The target was a plasmid stabilization protein from Streptomyces, or possibly a single domain of it. Its site lay mostly on helices, with a strand along one edge, and offered a patch of nonpolar side chains bordered by charged ones.

The target sequence: MTWQVVWEPAALNAAVGHLKGDPHSVDALLRAADQLAENERPEGSRAWGAEHRRLHHGPWRILYRVDPDTRTVHIEHVGRTGA

The starting design, a helical minibinder of 72 residues: MNLSKKQRKKLRKLAKKVIKELGLSPERSKLLALSVEAIIKQGETIGAIAQILEDYPNYEKILDEFNKIINQ

Predicted structure:
Amino acid sequence: MTWQVVWEPAALNAAVGHLKGDPHSVDALLRAADQLAENERPEGSRAWGAEHRRLHHGPWRILYRVDPDTRTVHIEHVGRTGA
Amino acid sequence: MNLSKKQRKKLRKLAKKVIKELGLSPERSKLLALSVEAIIKQGETIGAIAQILEDYPNYEKILDEFNKIINQ
């Protein structure tokens, strides 16, 4: 059962902003977000309030919202935990 | 913004052409495709595309091609 993964503009812009500094980690970020299409609750994720989950993957933290009515995961925020 | 079906198809084709012609890295290719979808689905501007491509020669001409499709 596959989920649609939708990037909110703020999260997309944040990922783009990391291209110059760390393009390889951006690739890892995009791969981590893609795995949400197959499993909205992957290893390294946890509930974050009623509708949200937070995924920790390498240097990245991904805040996303799960909408079962539309089978969609919305990537709302991405951030790095460090250098 | 509510782009026509023809405009959406052209934007996706242009993105694929740019990826191939510039030999974009996997991460830049994915971000370019996502940025096109943001324009189509959420009415975003080409600002993310500009930032993805800013280090490439002739990127301004590529931006003009995207804008031409968006505005027509």

All structures and outcomes described here were computed predictions, not experimental measurements.

At the start, the binder's second helix laid Leu31 against target Val16, Leu19 and Leu30, and Leu34 against target Trp7 and Leu12. From the third helix, Gln51 and Ile52 met target Val16. Around this patch, binder Lys30 formed a salt bridge with target Asp34, and binder Glu54 and Asp55 paired with target Lys20. Each trial mutated the best design so far, called the incumbent, and was judged against it.

In the first trial, putting valine in place of the binder's Gln42 lowered predicted affinity. The glutamine, on the second helix, had rested against target Pro9, whereas valine kept no consistent contact with the target. Valine is short and branches close to the backbone, so it probably lacked the reach. The starting design remained the incumbent.

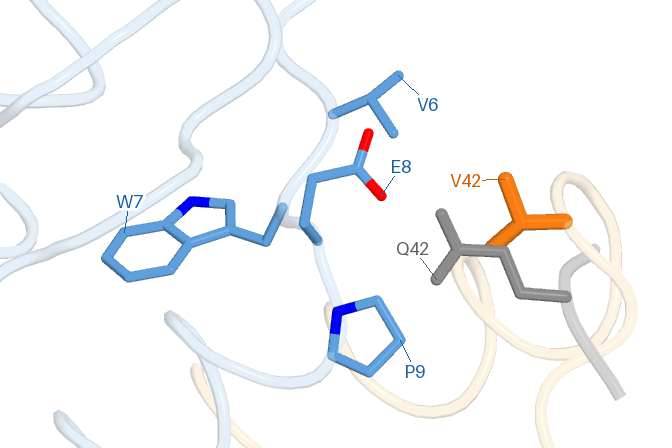
Valine (orange) in place of binder Gln42 (gray), with target Val6, Trp7, Glu8 and Pro9 in blue. Here and below, any dashes link polar atoms that lie close in one sampled model; some don't hold up in repeat predictions, and the text doesn't count them.

With tyrosine in place of Leu34, the binder was predicted to bind far more weakly. Tyrosine still met target Trp7, but it exchanged target Leu12 for Leu30 and donated or accepted a hydrogen bond at target Asp34. Its larger, polar-tipped ring may have fitted poorly where leucine had sat, a reminder that a new hydrogen bond need not improve a design. Leucine stayed.

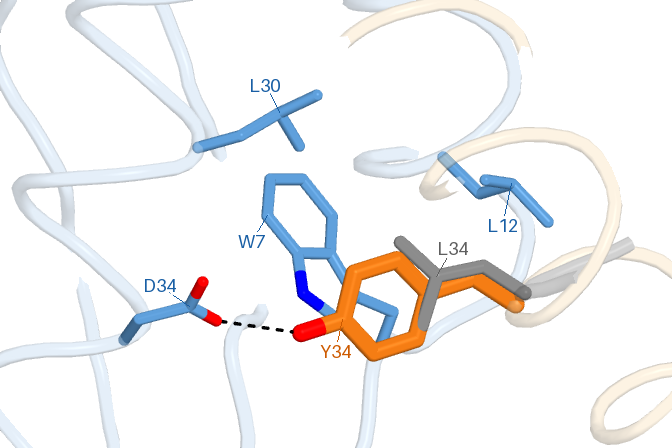
Tyrosine in place of binder Leu34, with target Trp7, Leu12, Leu30 and Asp34.

For the variant with lysine in place of Leu34, the computed strength of binding shrank sharply. This binder could not be placed reliably on the target, so there were no new contacts to read. A likely difficulty was burying a charge where leucine had touched target Trp7 and Leu12. The mutation was dropped.

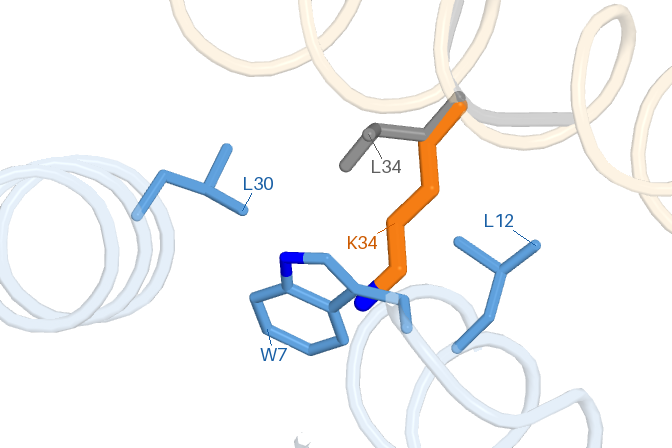
Lysine in place of binder Leu34, overlaid on the incumbent's pose, with target Trp7, Leu12 and Leu30.

When arginine was introduced in place of Ser35, the modelled hold on the target weakened greatly. This second-helix serine had only grazed target Leu12, and the variant's position on the target was uncertain. There may have been too little room for a long, charged side chain so near the nonpolar patch. The incumbent stood.

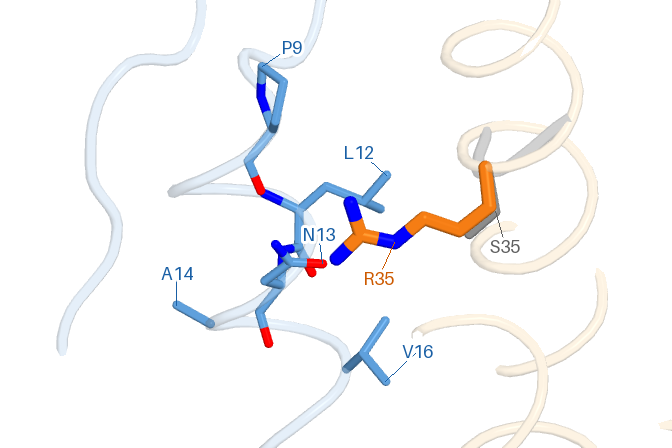
Arginine in place of binder Ser35, overlaid on the incumbent's pose, with target Pro9, Leu12, Asn13 and Val16.

Arginine in place of Gln51 was predicted to leave the binder better able to bind the target. Both side chains lay against target Val16 from the third helix, so the contacts did not explain the gain. Arginine's longer aliphatic stem might have covered the valine better while leaving its charge in water. This variant became the incumbent, and Arg51 was carried forward.

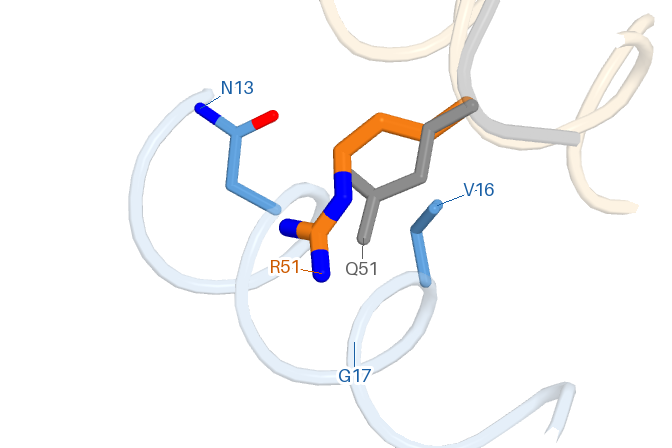
Arginine in place of binder Gln51, with target Asn13, Val16 and Gly17.

When the binder took on glutamine in place of Ile52, its expected engagement with the target was badly impaired. In the incumbent, isoleucine touched target Val16, and glutamine reached both Val16 and Leu19. Elsewhere, however, binder Glu27 came away from target Pro23, binder Lys30 left target Leu30, and binder Gln42 lost a hydrogen bond that the incumbent made to the backbone of target Trp7. A polar amide on this nonpolar surface may have unsettled the whole arrangement. Isoleucine was kept.

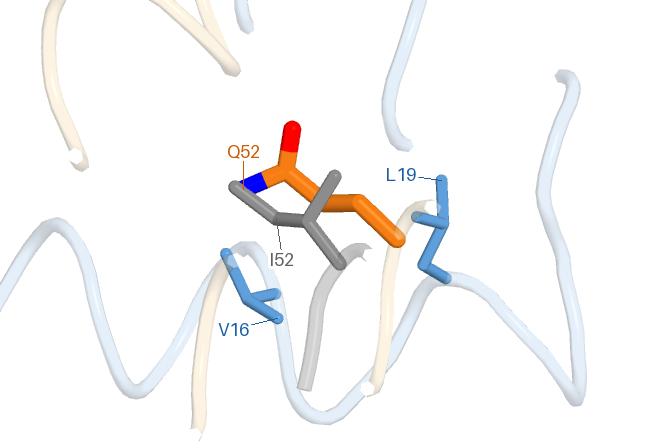
Glutamine in place of binder Ile52, with target Val16 and Leu19.

Putting tryptophan in place of Glu54 made predicted affinity fall steeply. The third-helix glutamate had lain along target Lys20 and formed a salt bridge with it, while the variant yielded no dependable complex. Losing the charge pair, adding a bulky ring, or both could have been responsible. The mutation was set aside.

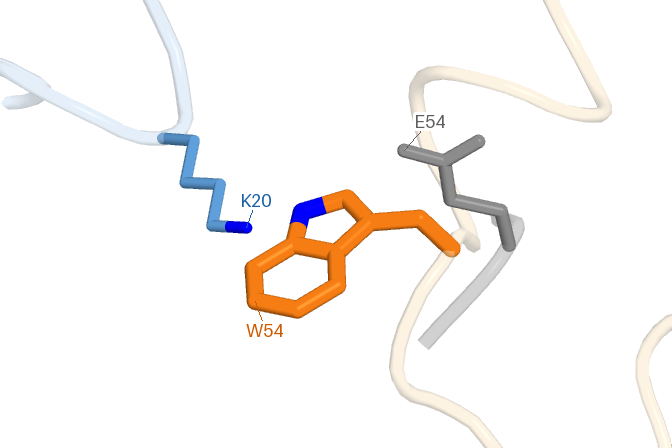
Tryptophan in place of binder Glu54, with target Lys20.

With glutamate in place of Leu34, the binder was modelled as binding much more weakly. Leucine's contact with the nonpolar surface around target Trp7 gave way to a placement too uncertain to interpret. Since both charges and a polar aromatic ring had now fared badly here, the position appeared to favor a moderately sized hydrophobic side chain. Leucine again stayed.

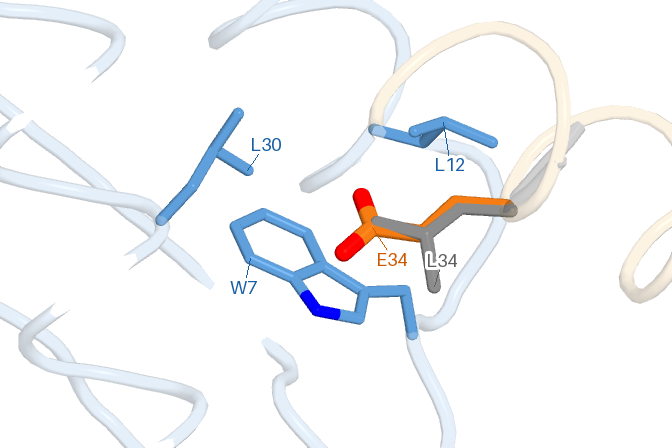
Glutamate in place of binder Leu34, overlaid on the incumbent's pose, with target Trp7, Leu12 and Leu30.

For the variant with asparagine in place of Lys30, the predicted strength of binding shrank. The second-helix lysine had leaned on target Leu30 and paired its charge with target Asp34. Asparagine, shorter and neutral, made no salt bridge and only brushed that leucine. Either loss could have mattered, and the incumbent was retained.

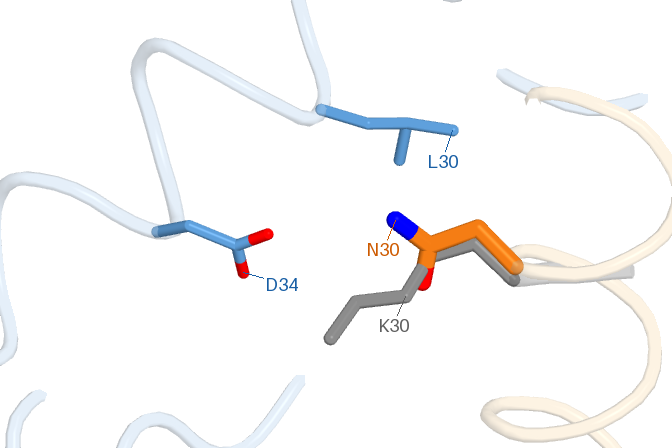
Asparagine in place of binder Lys30, with target Leu30 and Asp34.

When phenylalanine was introduced in place of Gln42, the computed hold on the target strengthened. Glutamine had touched target Pro9 and hydrogen-bonded to the backbone of target Trp7. The ring gave up that bond but spread across target Val6, Glu8 and Pro9, where the strand led into a helix. Read alongside the valine trial, this suggested that a nonpolar side chain helped only if it was large enough to reach. Phe42 joined Arg51 in the new incumbent.

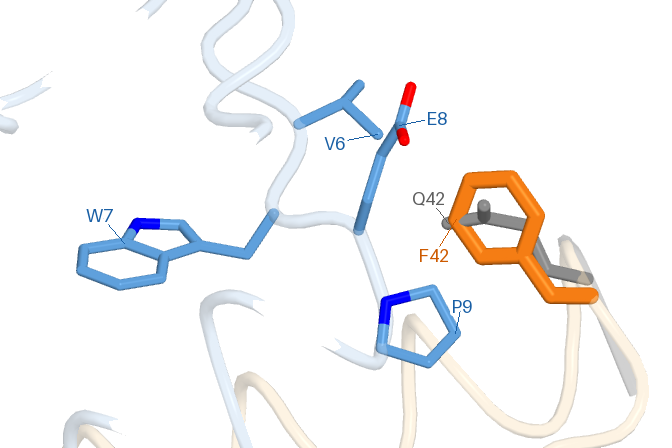
Phenylalanine in place of binder Gln42, with target Val6, Trp7, Glu8 and Pro9.

Leucine in place of Arg28 was predicted to leave the binder far less able to bind the target. The arginine, on the second helix, had rested on target Leu19, and no trustworthy arrangement emerged for the variant. Leucine might have seemed a natural partner for another leucine, and the contacts did not explain the loss. Arginine was kept.

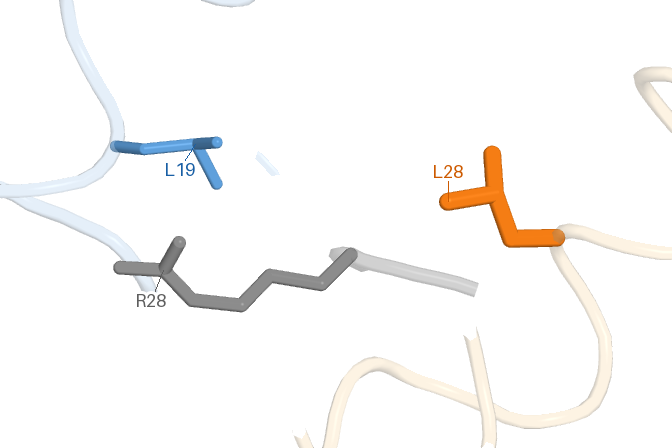
Leucine in place of binder Arg28, overlaid on the incumbent's pose, with target Leu19.

When the binder took on isoleucine in place of Glu27, its expected engagement was roughly preserved. The second-helix glutamate had touched target Pro23 and Asp27, bringing like charges close together. Isoleucine removed that repulsion and still met Asp27, but lost Pro23. Meanwhile binder Leu34 regained contact with target Leu12, which the incumbent lacked, and binder Thr45 formed a hydrogen bond to target Asn13. Gains and losses may have cancelled, and the mutation was not adopted.

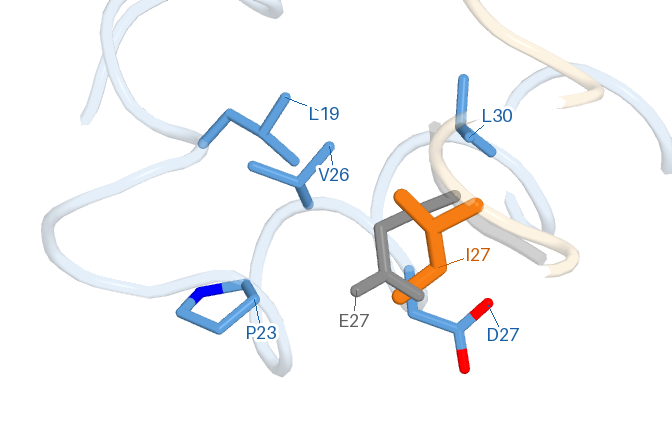
Isoleucine in place of binder Glu27, with target Leu19, Pro23, Val26, Asp27 and Leu30.

Putting tyrosine in place of Ile52 caused a large fall in predicted affinity. Isoleucine had sat against target Val16, whereas the tyrosine variant could not be positioned with any certainty. Together with the glutamine trial, this implied a need for a compact, nonpolar side chain. The incumbent was unchanged.

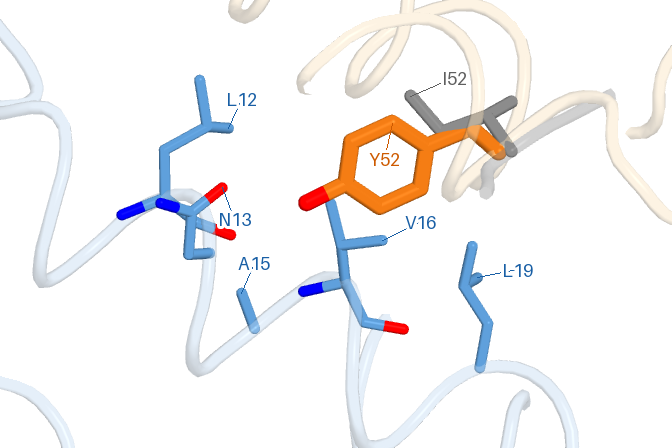
Tyrosine in place of binder Ile52, overlaid on the incumbent's pose, with target Leu12, Ala15, Val16 and Leu19.

With glutamine in place of Ala48, the binder was predicted to bind more weakly. The third-helix alanine had lightly skimmed target Leu12, Asn13 and Val16. Glutamine pressed against Asn13 and hydrogen-bonded to it, and binder Leu34 picked up target Leu12. These added contacts did not account for the decline, though crowding or the cost of stripping water from an amide might have. Alanine stayed.

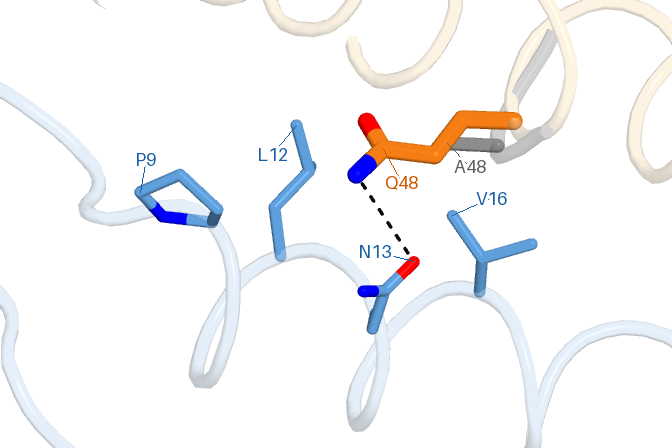
Glutamine in place of binder Ala48, with target Pro9, Leu12, Asn13 and Val16.

For the variant with alanine in place of Ser29, the modelled strength of binding persisted at about the same level. Although this position lay on the second helix between residues that met the target, neither side chain made lasting contact with it. The mutation was not carried forward.

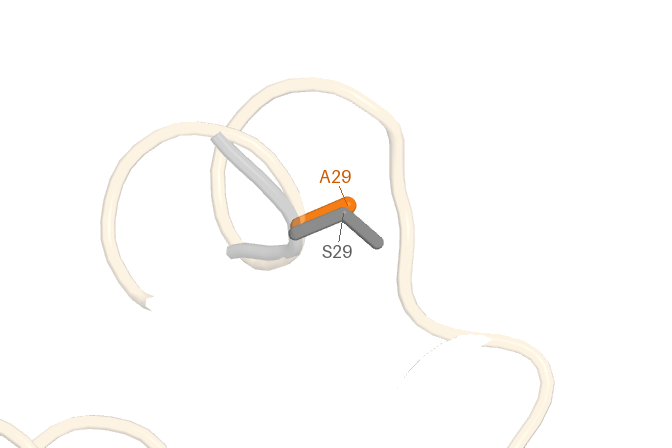
Alanine in place of binder Ser29, with no target residue close enough to be drawn.

When glutamate was introduced in place of Asp64, the predicted hold on the target was essentially unchanged. Neither residue engaged the target from this spot on the fourth helix, and the charge was conserved, which probably explained the indifference. The incumbent stood.

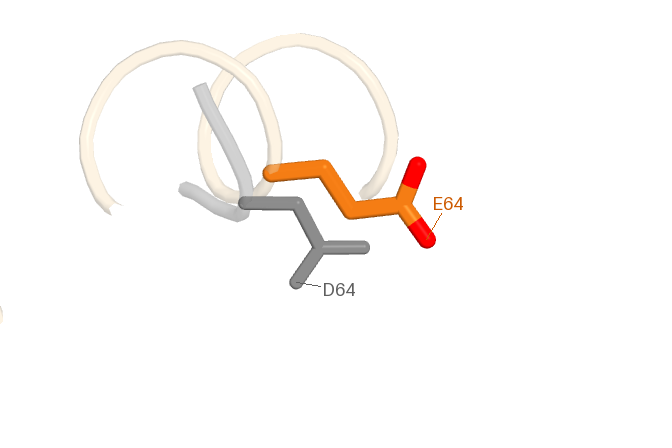
Glutamate in place of binder Asp64, with no target residue near enough to appear.

The best design overall carried arginine in place of Gln51 and phenylalanine in place of Gln42. It was predicted to bind far better than the starting design, and its interface was modelled with confidence.

The final sequence: MNLSKKQRKKLRKLAKKVIKELGLSPERSKLLALSVEAIIKFGETIGAIARILEDYPNYEKILDEFNKIINQ

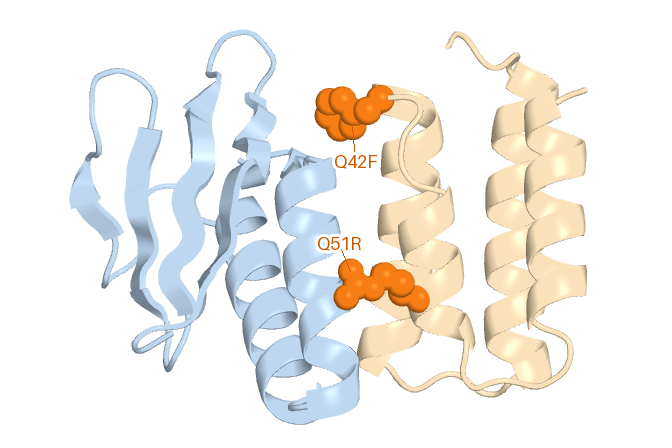
The final complex, with the target in pale blue, the binder in pale orange, and binder Phe42 and Arg51 as orange spheres.

Against this target, the predictions favored a center of aliphatic side chains, with binder Leu34 on target Trp7 and binder Ile52 on target Val16. Binder Leu31 shared that patch, although it was never mutated. Near the strand, they favored a broad ring at binder position 42, reaching target Val6, Glu8 and Pro9. Around the rim they preferred long, charged binder residues: Arg51 over target Val16, Arg28 over target Leu19, Lys30 paired with target Asp34, and Glu54, alongside the untested Asp55, paired with target Lys20.

The predictions argued against charged, polar or bulky replacements at binder positions 34 and 52, long side chains in place of the small Ser35 and Ala48, a short one at position 42, and giving up Arg28 or the salt bridges of Lys30 and Glu54. Binder positions 27, 29 and 64 tolerated the mutations tried without benefit. Extra hydrogen bonds were a poor guide here, and a side chain's size and fit to the surface beneath it appeared to matter more.